The target was the transcription termination/antitermination protein NusG.

Target sequence: MPKQWFILHALSGHELKVQKNIASRVQQEEMEDLIGEVLIPSEKVSEVKQGRKTTVNRKFFPGYLLINISLYNDDKSVNAEAWTFIQNTPGVIGFLGGDRPPAMSDEEVNAIVNQIEEKKEVVAPKVMFEPGETVKVTDGPFTSSSGIIDEVDPERGVLKVLVSVFGREAPVELEYWQVERSAE

Starting minibinder: SDRLMYEFIRAVLRIRLVIEPGEIVEIPLTVDGRRYRVFARYDKESGEVTVRAFRRGSSEEALPPVVFRKRR

This is the structural model for those sequences.
């Protein structure tokens, strides 16, 4: 029954109250074996207000927390004690994922917890369009048409796509999100 | 939906881990039989990363965007 990381949905603006309530009750009820850390995904940012530099915490996901908890028993049944503890917490709406919340990996959580120096096998597919690729247009007057990438401007996030119209090619400037690769 | 938000949060966390200045990344998602695209752009000049979710074939954002800085 190792602790795993899950996403909690809480009333927006109550994230800190929920975090503190859980931490306090874990100690009082001696639940440390089942319930560990509660994190509020955020970053510190510097602002200048009225000519003064200040540091504030900016939440990535208002209304959401991460919790380290032994939610499942070895037989994959929900641990009722852990479940009830969280569900009875004022301000908690519930776990994301319904009746069978999925666990996150430690690597996914590490992206929040620290400025980790080691990158890992955690990979987000990089979008690198190249001239000559075939794409499908998903927005604009040529939606559903296919085209061939003529030019790529990653700094502006735009592409020049040659779309076939009535046997002729027409150059169309599109943003990356307006196309999809045809080879799904 | 709760499942889309769950997958979106996971996608943002992965993007934050790996994205480099000037890059654009995309994570495809399938949630409840519907296909989505999570799309992120790291603006070198501002230092900000903007992450957006679109239903496949649509220009409409399915969820509010997330913005973060990747500097310490």
């Amino acid at each position: 029954m190792p602790k795993q990381w899950f996403i909690l949905h809480a009333l927006s603006g109550h994230e800190l109250k929920v975090q503190k309530n859980i931490a306090s009750r874990v100690q009082q009820e001696e639940m440390e074996d089942l319930i560990g850390e509660v994190l509020i995904p955020s970053e510190k940012v510097s602002e200048v207000k009225q000519g003064r530099k200040t540091t504030v915490n900016r939440k990535f996901f208002p209304g959401y927390l991460l919790i380290n908890i032994s939610l499942y028993n070895d037989d994959k049944s929900v641990n009722a004690e852990a479940w009830t503890f969280i569900q009875n917490t004022p301000g908690v709406i519930g776990f994301l994922g319904g009746d069978r919340p999925p666990a996150m990996s430690d690597e996914e959580v590490n992206a929040i917890v620290n400025q980790i120096e080691e990158k890992k096998e955690v990979v987000a597919p990089k979008v690198m369009f190249e001239p000559g690729e075939t794409v499908k247009v998903t927005d604009g007057p040529f939606t559903s048409s296919s085209g061939i990438i003529d030019e790529v401007d990653p700094e502006r996030g735009v592409l020049k796509v040659l779309v076939s119209v009535f046997g002729r090619e027409a150059p169309v400037e599109l943003e990356y999100w307006q196309v999809e690769r045809s080879a799904e | 939906s709760d499942r889309l938000m769950y997958e979106f949060i996971r996608a943002v966390l992965r993007i934050r881990l790996v994205i480099e200045p000037g890059e654009i990344v995309e994570i495809p998602l399938t949630v409840d039989g519907r296909r989505y695209r999570v799309f992120a752009r790291y603006d070198k000049e501002s230092g900000e990363v903007t992450v957006r979710a679109f239903r496949r074939g649509s220009s409409e954002e399915a969820l509010p965007p997330v913005v973060f800085r990747k500097r310490r």

Every structure and every shift in binding described here came from computation, not from experiment.

The first design combined p.Ile9Trp, p.Gly22Trp and p.Val25Trp, and it ranked worse than the starting binder, which remained the baseline. The binder's Ile9, on its helix, had nestled against the target's Ile7, Phe61 and Tyr64. On the first strand, Gly22 had grazed target Pro154 and Val25 had rested on target Ala124. With the tryptophans in place, the binder could not be positioned reliably. Crowding was a plausible cause, though no single swap could be blamed.

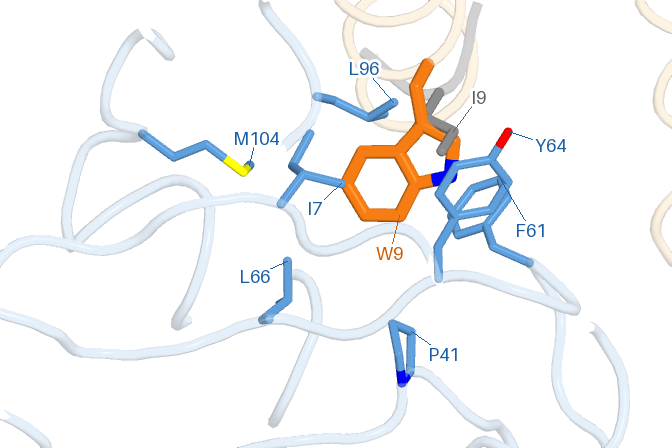
The p.Ile9Trp swap, with the old side chain in gray, the new one in orange, and target residues including Ile7, Phe61 and Tyr64 in blue. Each close-up shows one of several predicted models, with close polar atoms joined by dashes; a bond that most other predictions lack is treated as absent in the text.

With p.Val18Ile and p.Glu26Asp, computed binding stayed about level, and neither swap was kept. On the helix, Ile18 settled against the target's Val122 and Ala124, which valine had only brushed. On the first strand, Asp26 touched target Val127 but lacked Glu26's backbone hydrogen bond to target Pro125, and the binder's Ile24, Val25 and Ile27 lost packing. The gain and the losses may have cancelled.

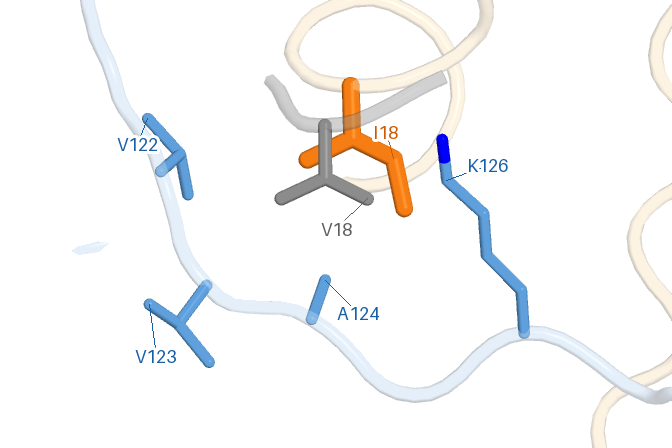
The p.Val18Ile swap beside target Val122, Val123, Ala124 and Lys126.

Two helix swaps, p.Val12Ala and p.Leu17Ala, were predicted to boost binding, and this design became the baseline. Ala12 still reached the target's Phe61, as valine had. Leu17 had leaned on target Ala111, whereas Ala17 only skimmed it and target Lys120. Elsewhere, the binder's Val25 picked up target Pro125. Alanine is small and favors helices, so the pair may have let the helix sit more comfortably.

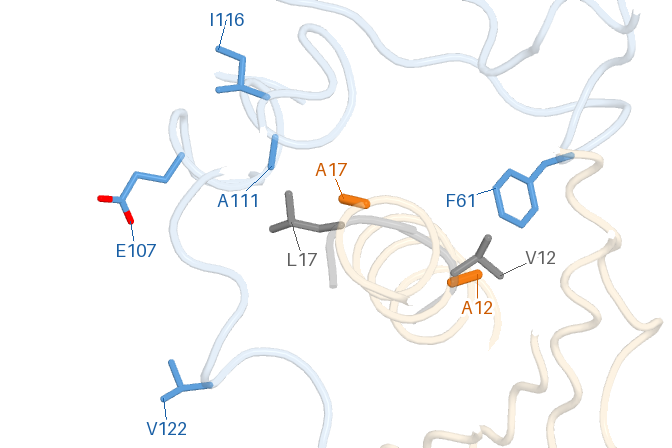
The p.Leu17Ala and p.Val12Ala swaps, with target residues including Phe61, Ala111 and Ile116.

A design carrying p.Met5Asp, p.Arg16Phe and p.Tyr42Arg was a far better predicted binder and took over as the baseline. On the helix, Arg16 had formed a salt bridge with the target's Glu43 and touched its Phe60. Phe16 spread across target Pro41, Ser42, Glu43, Phe60 and Phe61. On the second strand, where Tyr42 had made no lasting contact, Arg42 now supplied a salt bridge to Glu43. Back on the helix, Asp5 gave up most of methionine's contact with target Tyr64 and Leu96. One reading was that a ring suited this partly aromatic patch while the relocated arginine kept the acid paired, but the swaps were never tested separately.

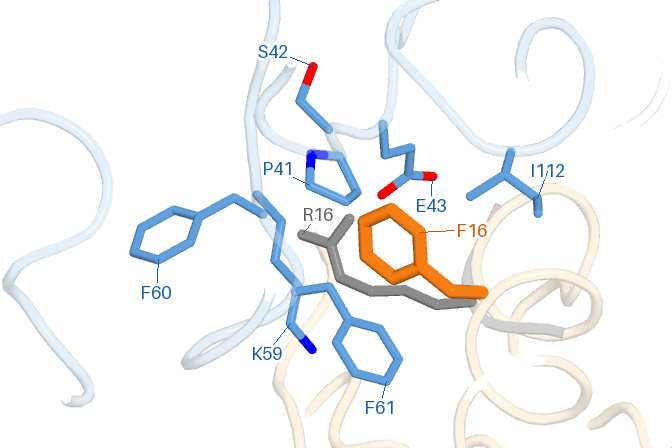
The p.Arg16Phe swap, with the old binder laid onto the new pose, near target Pro41, Ser42, Glu43, Phe60 and Phe61.

The helix swaps p.Leu13Met and p.Arg14His left the ranking essentially unchanged, so the baseline stood. Met13 kept leucine's contacts with the target's Ile7, Pro41, Phe61 and Ile112 and extended to its Tyr64 and Leu66. His14 hydrogen bonded to target Glu108 and lay against Ile112, both of which arginine had hardly reached. However, the binder's Phe16 lost target Pro41 and its Val66 lost target Phe61, perhaps offsetting those gains.

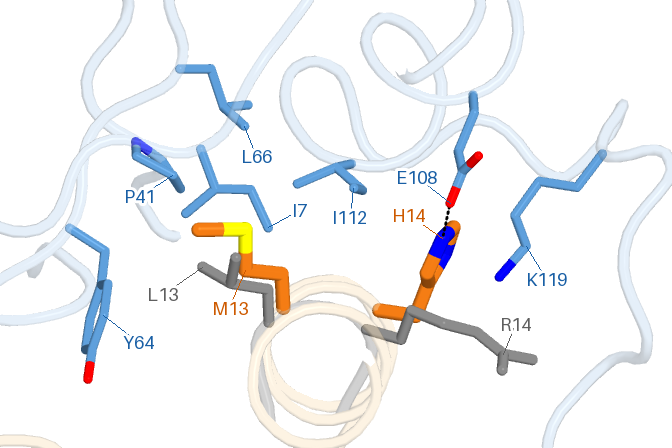
The p.Leu13Met and p.Arg14His swaps, with target residues including Ile7, Leu66, Glu108 and Ile112.

Computed binding went down sharply with p.Leu13Gln, p.Ala17Val and p.Phe68Leu, and the design was dropped. No dependable model of the complex emerged. In the baseline, the binder's Leu13 had occupied a hydrophobic pocket, Ala17 had sat against target Ile112, and Phe68, on the fourth strand, had covered target Lys59 and Phe61. Burying a polar amide is costly, which made Gln13 a reasonable suspect, although the other swaps could have contributed.

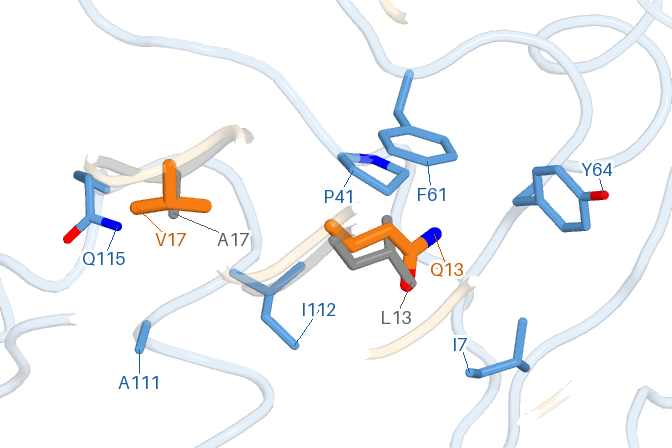
The p.Leu13Gln and p.Ala17Val swaps, with the variant laid onto the earlier design's pose, near target Ile7, Pro41, Phe61 and Ile112.

Pairing p.Tyr6Leu with p.Arg10Tyr gave a far poorer predicted binder, which was set aside. Along the helix, Tyr6 had lain against the target's Ile7, Leu96 and Pro102, and Arg10 had formed a salt bridge with target Glu108. The new design's placement was too uncertain to read contacts from. Losing a broad ring and a complementary charge together probably removed much of the support for this end of the helix.

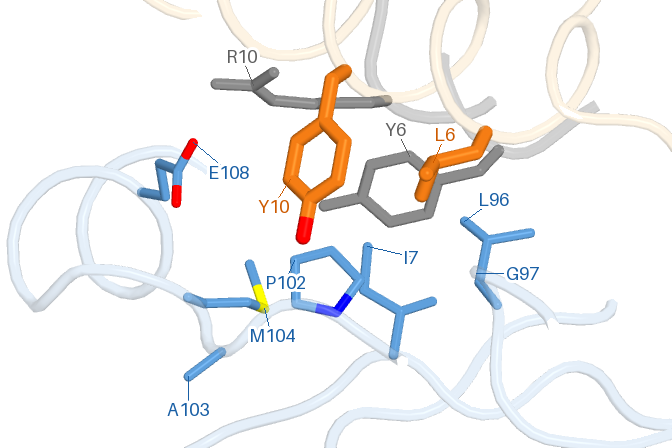
The p.Tyr6Leu and p.Arg10Tyr swaps, with target residues including Ile7, Leu96, Pro102 and Glu108.

Next came p.Asp2Lys and p.Leu13Phe, which were predicted to diminish binding and were not adopted. Near the start of the helix, Lys2 kept aspartate's contact with target Gly98 but not with Gly97. Phe13 added target Tyr64 and Leu66 to leucine's partners, while the binder's Ala17 came away from target Ile112. Methionine had reached the same residues without a net penalty, so the rigid ring may have been harder to accommodate.

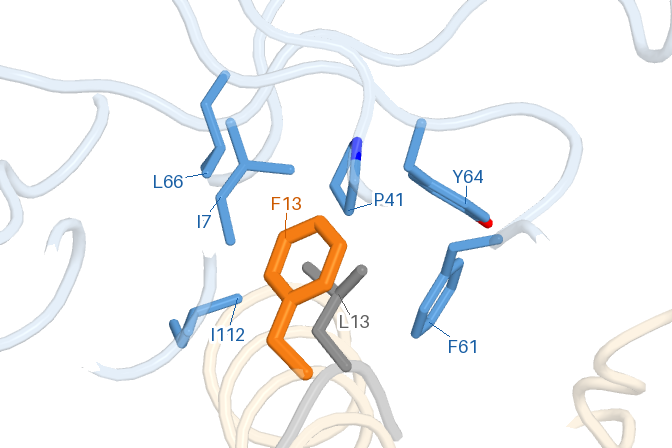
The p.Leu13Phe swap among target Ile7, Pro41, Phe61, Tyr64, Leu66 and Ile112.

The design with p.Asp5Glu, p.Phe68Met and p.Arg69Lys ranked about even with the baseline and did not replace it. The longer Glu5 made firmer contact with target Leu96. On the fourth strand, Met68 held on to target Phe61 and exchanged Lys59 for Pro62, while Lys69 only grazed the target's Lys59, where arginine had rested. The binder's Arg14 also gained a salt bridge to target Glu108. These positions seemed tolerant of swaps that preserved charge or hydrophobic character.

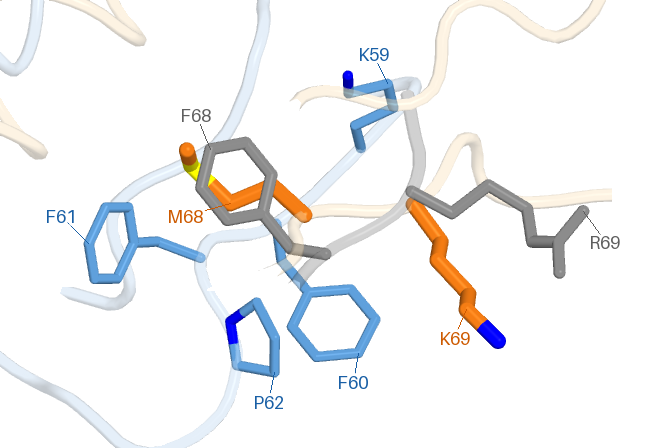
The p.Phe68Met and p.Arg69Lys swaps beside target Lys59, Phe60, Phe61 and Pro62.

Combining p.Ile9Trp with p.Ser59Tyr sent computed binding steeply down, and the baseline was retained. The binder's Ile9 had fitted against target Ile7, Tyr64 and Leu96, and its loop residue Ser59 had hydrogen bonded to target Asp139. The variant had no trustworthy bound arrangement. Both designs containing Trp9 had now ended that way, suggesting too little room for so large a ring, though neither tested it alone.

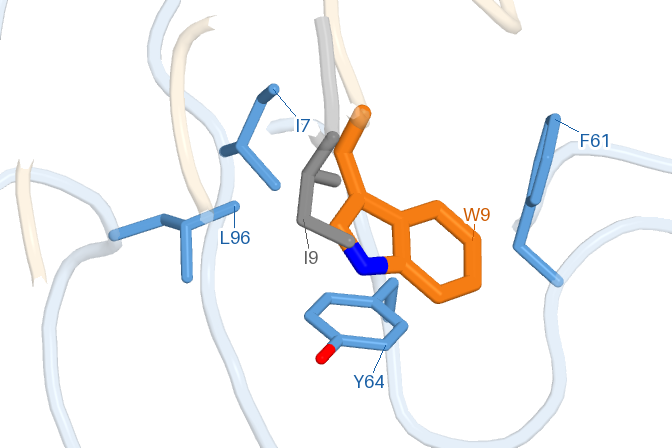
The p.Ile9Trp swap with target Ile7, Phe61, Tyr64 and Leu96.

The swaps p.Tyr6Asn and p.Phe39Leu ranked far worse and were discarded. Asn6 still touched the target's Leu96 and Pro102, and it hydrogen bonded to the Leu96 backbone, but it fell short of Ile7. The binder's Arg10 shifted its packing from target Glu108 to Ile7. On the second strand, Leu39 met target Tyr176 and Trp177, as phenylalanine had. The partners were largely the same, so the smaller side chains may simply have covered them less well than the rings did.

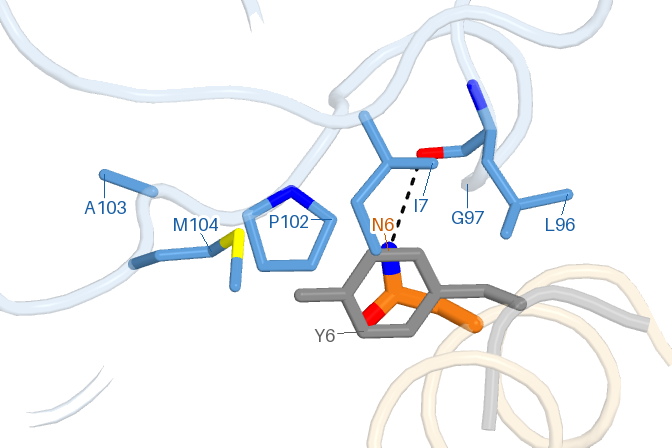
The p.Tyr6Asn swap, with target residues including Ile7, Leu96 and Pro102.

Together, p.Tyr6Val, p.Arg52Thr and p.Val66Ala were predicted to diminish binding greatly, leaving the baseline in place. Val6 contacted target Leu96, Gly97 and Pro102 but missed Ile7. On the third strand, Thr52 lost arginine's faint contact with target Trp177, and on the fourth, Ala66 no longer reached target Phe61. The binder's Phe16 also slipped off target Pro41. Each replacement of Tyr6 had accompanied a large drop, pointing to a need for its ring, although other swaps were always present.

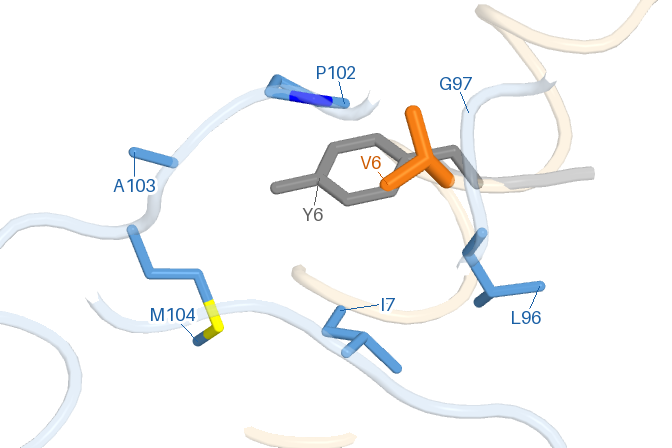
The p.Tyr6Val swap, with target residues including Ile7, Leu96, Gly97 and Pro102.

Two loop swaps, p.Glu45Arg and p.Ala62Val, produced a better predicted binder, which became the baseline. Neither position made lasting contact with the target before or after. Elsewhere, the binder's Arg71 gained a backbone hydrogen bond to target Glu43, while its Ile24 lost contact with target Gly157 and its Arg56 lost a salt bridge to target Glu180. These contacts did not explain the improvement.

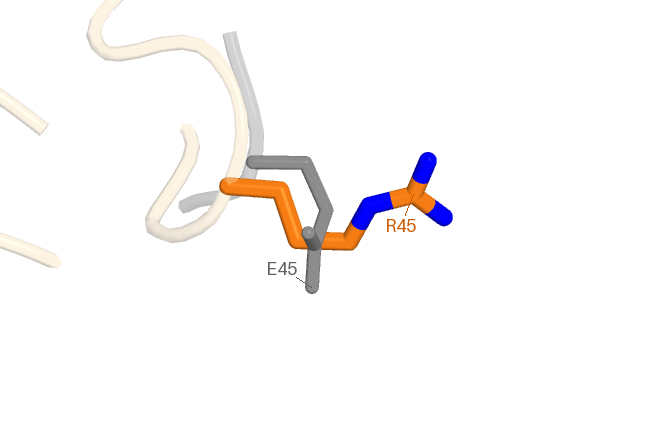
The p.Glu45Arg swap, with no target residue near enough to be drawn.

Computed binding went down with p.Val18Leu and p.Lys70Arg, so neither was carried forward. Leu18 kept valine's contacts with the target's Lys120 and Val123 but lost Ala124. In the binder's tail, Arg70 formed a salt bridge with target Glu43, which lysine had merely lain against, but neighboring Arg71 lost its backbone hydrogen bond to that residue. The new charge pair may have been worth less than the contacts that disappeared.

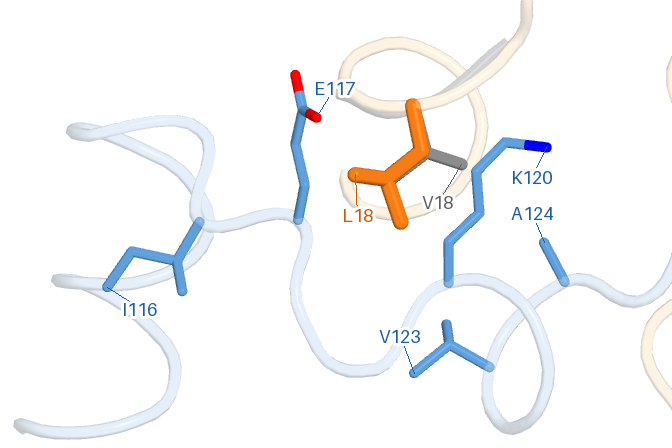
The p.Val18Leu swap, with target residues including Lys120, Val123 and Ala124.

A design with three helix swaps, p.Asp5Glu, p.Arg10Lys and p.Ala12Gly, ranked far worse and was rejected. Glu5 reached target Leu96, as it had in an earlier neutral design, and Lys10 preserved the salt bridge to target Glu108. Gly12 lost alanine's contact with target Phe61. The binder's Ile9 and Leu13 also parted from target Ile7, and its Phe16 from target Pro41. Glycine has no side chain and tends to destabilize helices, so it was a likely, though unproven, source of this loosening.

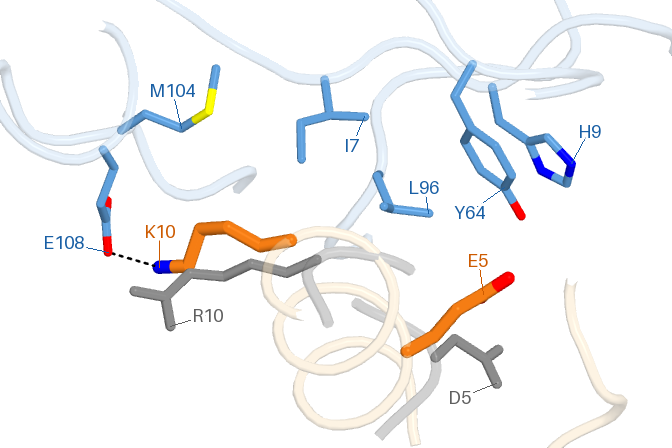
The p.Arg10Lys and p.Asp5Glu swaps, with target residues including Tyr64, Leu96 and Glu108.

Introducing p.Leu13Tyr, p.Arg69His and p.Arg71Phe made a poorer predicted binder, and the baseline held. His69 gained a backbone hydrogen bond with target Phe60, and Phe71 added target Arg58 to arginine's contacts with Glu43 and Val45. Tyr13, however, traded target Pro41 for Leu66. The binder's Phe16 lost target Pro41 and Ser42, and its Ala17 lost target Ile112. As with phenylalanine, a ring at position 13 may have nudged the adjoining helix turn away.

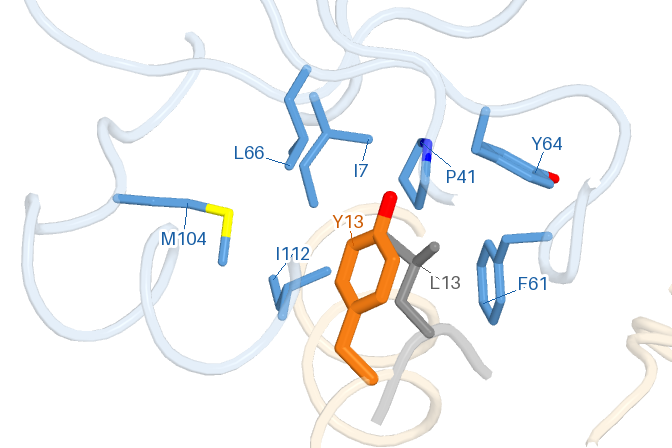
The p.Leu13Tyr swap, with target residues including Ile7, Pro41, Phe61, Leu66 and Ile112.

The pair p.Val25Tyr and p.Ser58Asp was predicted to diminish binding and was not kept. On the first strand, Tyr25 stayed on target Ala124 but exchanged Pro125 for Lys126. In a loop, Ser58 had brushed target Thr138 and Glu180, whereas Asp58 brushed only Thr138, and the binder's Ser59 lost its hydrogen bond to target Asp139. Repulsion from the target's nearby acids could have contributed, as could the bulk of the tyrosine.

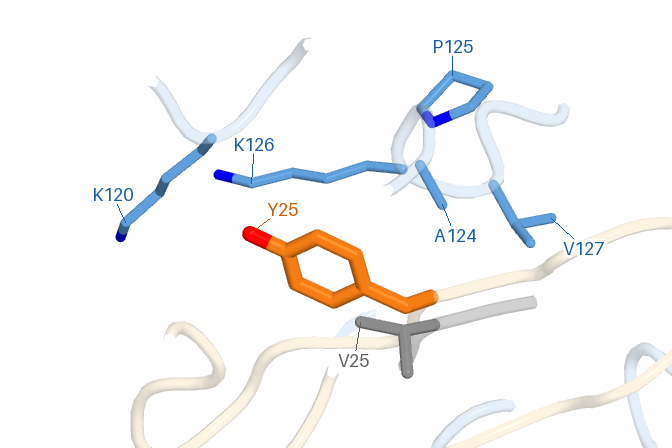
The p.Val25Tyr swap, with target residues including Ala124, Pro125 and Lys126.

The best design overall carried p.Met5Asp, p.Val12Ala, p.Arg16Phe, p.Leu17Ala, p.Tyr42Arg, p.Glu45Arg and p.Ala62Val. It ranked far better than the starting binder, and its interface was modelled with confidence.

Final sequence: SDRLDYEFIRAALRIFAVIEPGEIVEIPLTVDGRRYRVFARRDKRSGEVTVRAFRRGSSEEVLPPVVFRKRR

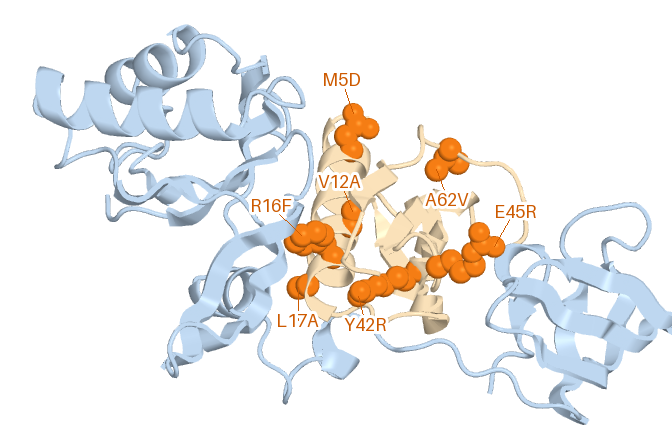
The whole final complex, with the target in pale blue, the binder in pale orange, and side chains that differ from the start as orange spheres.

Against NusG, the predictions favored a binder helix closely fitted to the hydrophobic surface around target Ile7, Phe61, Tyr64, Leu96 and Ile112. Because swaps always came in groups, the preferences at single positions were inferences. The favored helix had tyrosine at 6, medium aliphatic side chains at 9 and 13, alanine at 12 and 17, and a positive charge at 10 facing target Glu108. Phenylalanine at 16, introduced alongside Arg42 and Asp5, was part of the largest gain.

Beyond the helix, the best model paired the backbone of binder residues 24 and 26 with target Val127 and Pro125, with compact valines at 18 and 25 beside target Ala124. It set the binder's aromatic Phe39 and Phe54 against target Trp177, and hydrophobic side chains at 66 and 68 against target Phe61. Hydrogen bonds ran from binder Ser59 to target Asp139 and from the backbone of binder Arg71 to target Glu43. The predictions argued against designs with tryptophan at 9, rings at 13 or 25, glutamine at 13, glycine at 12, or a smaller side chain at 6. Touching more of the target was not enough when neighboring residues lost their own contacts.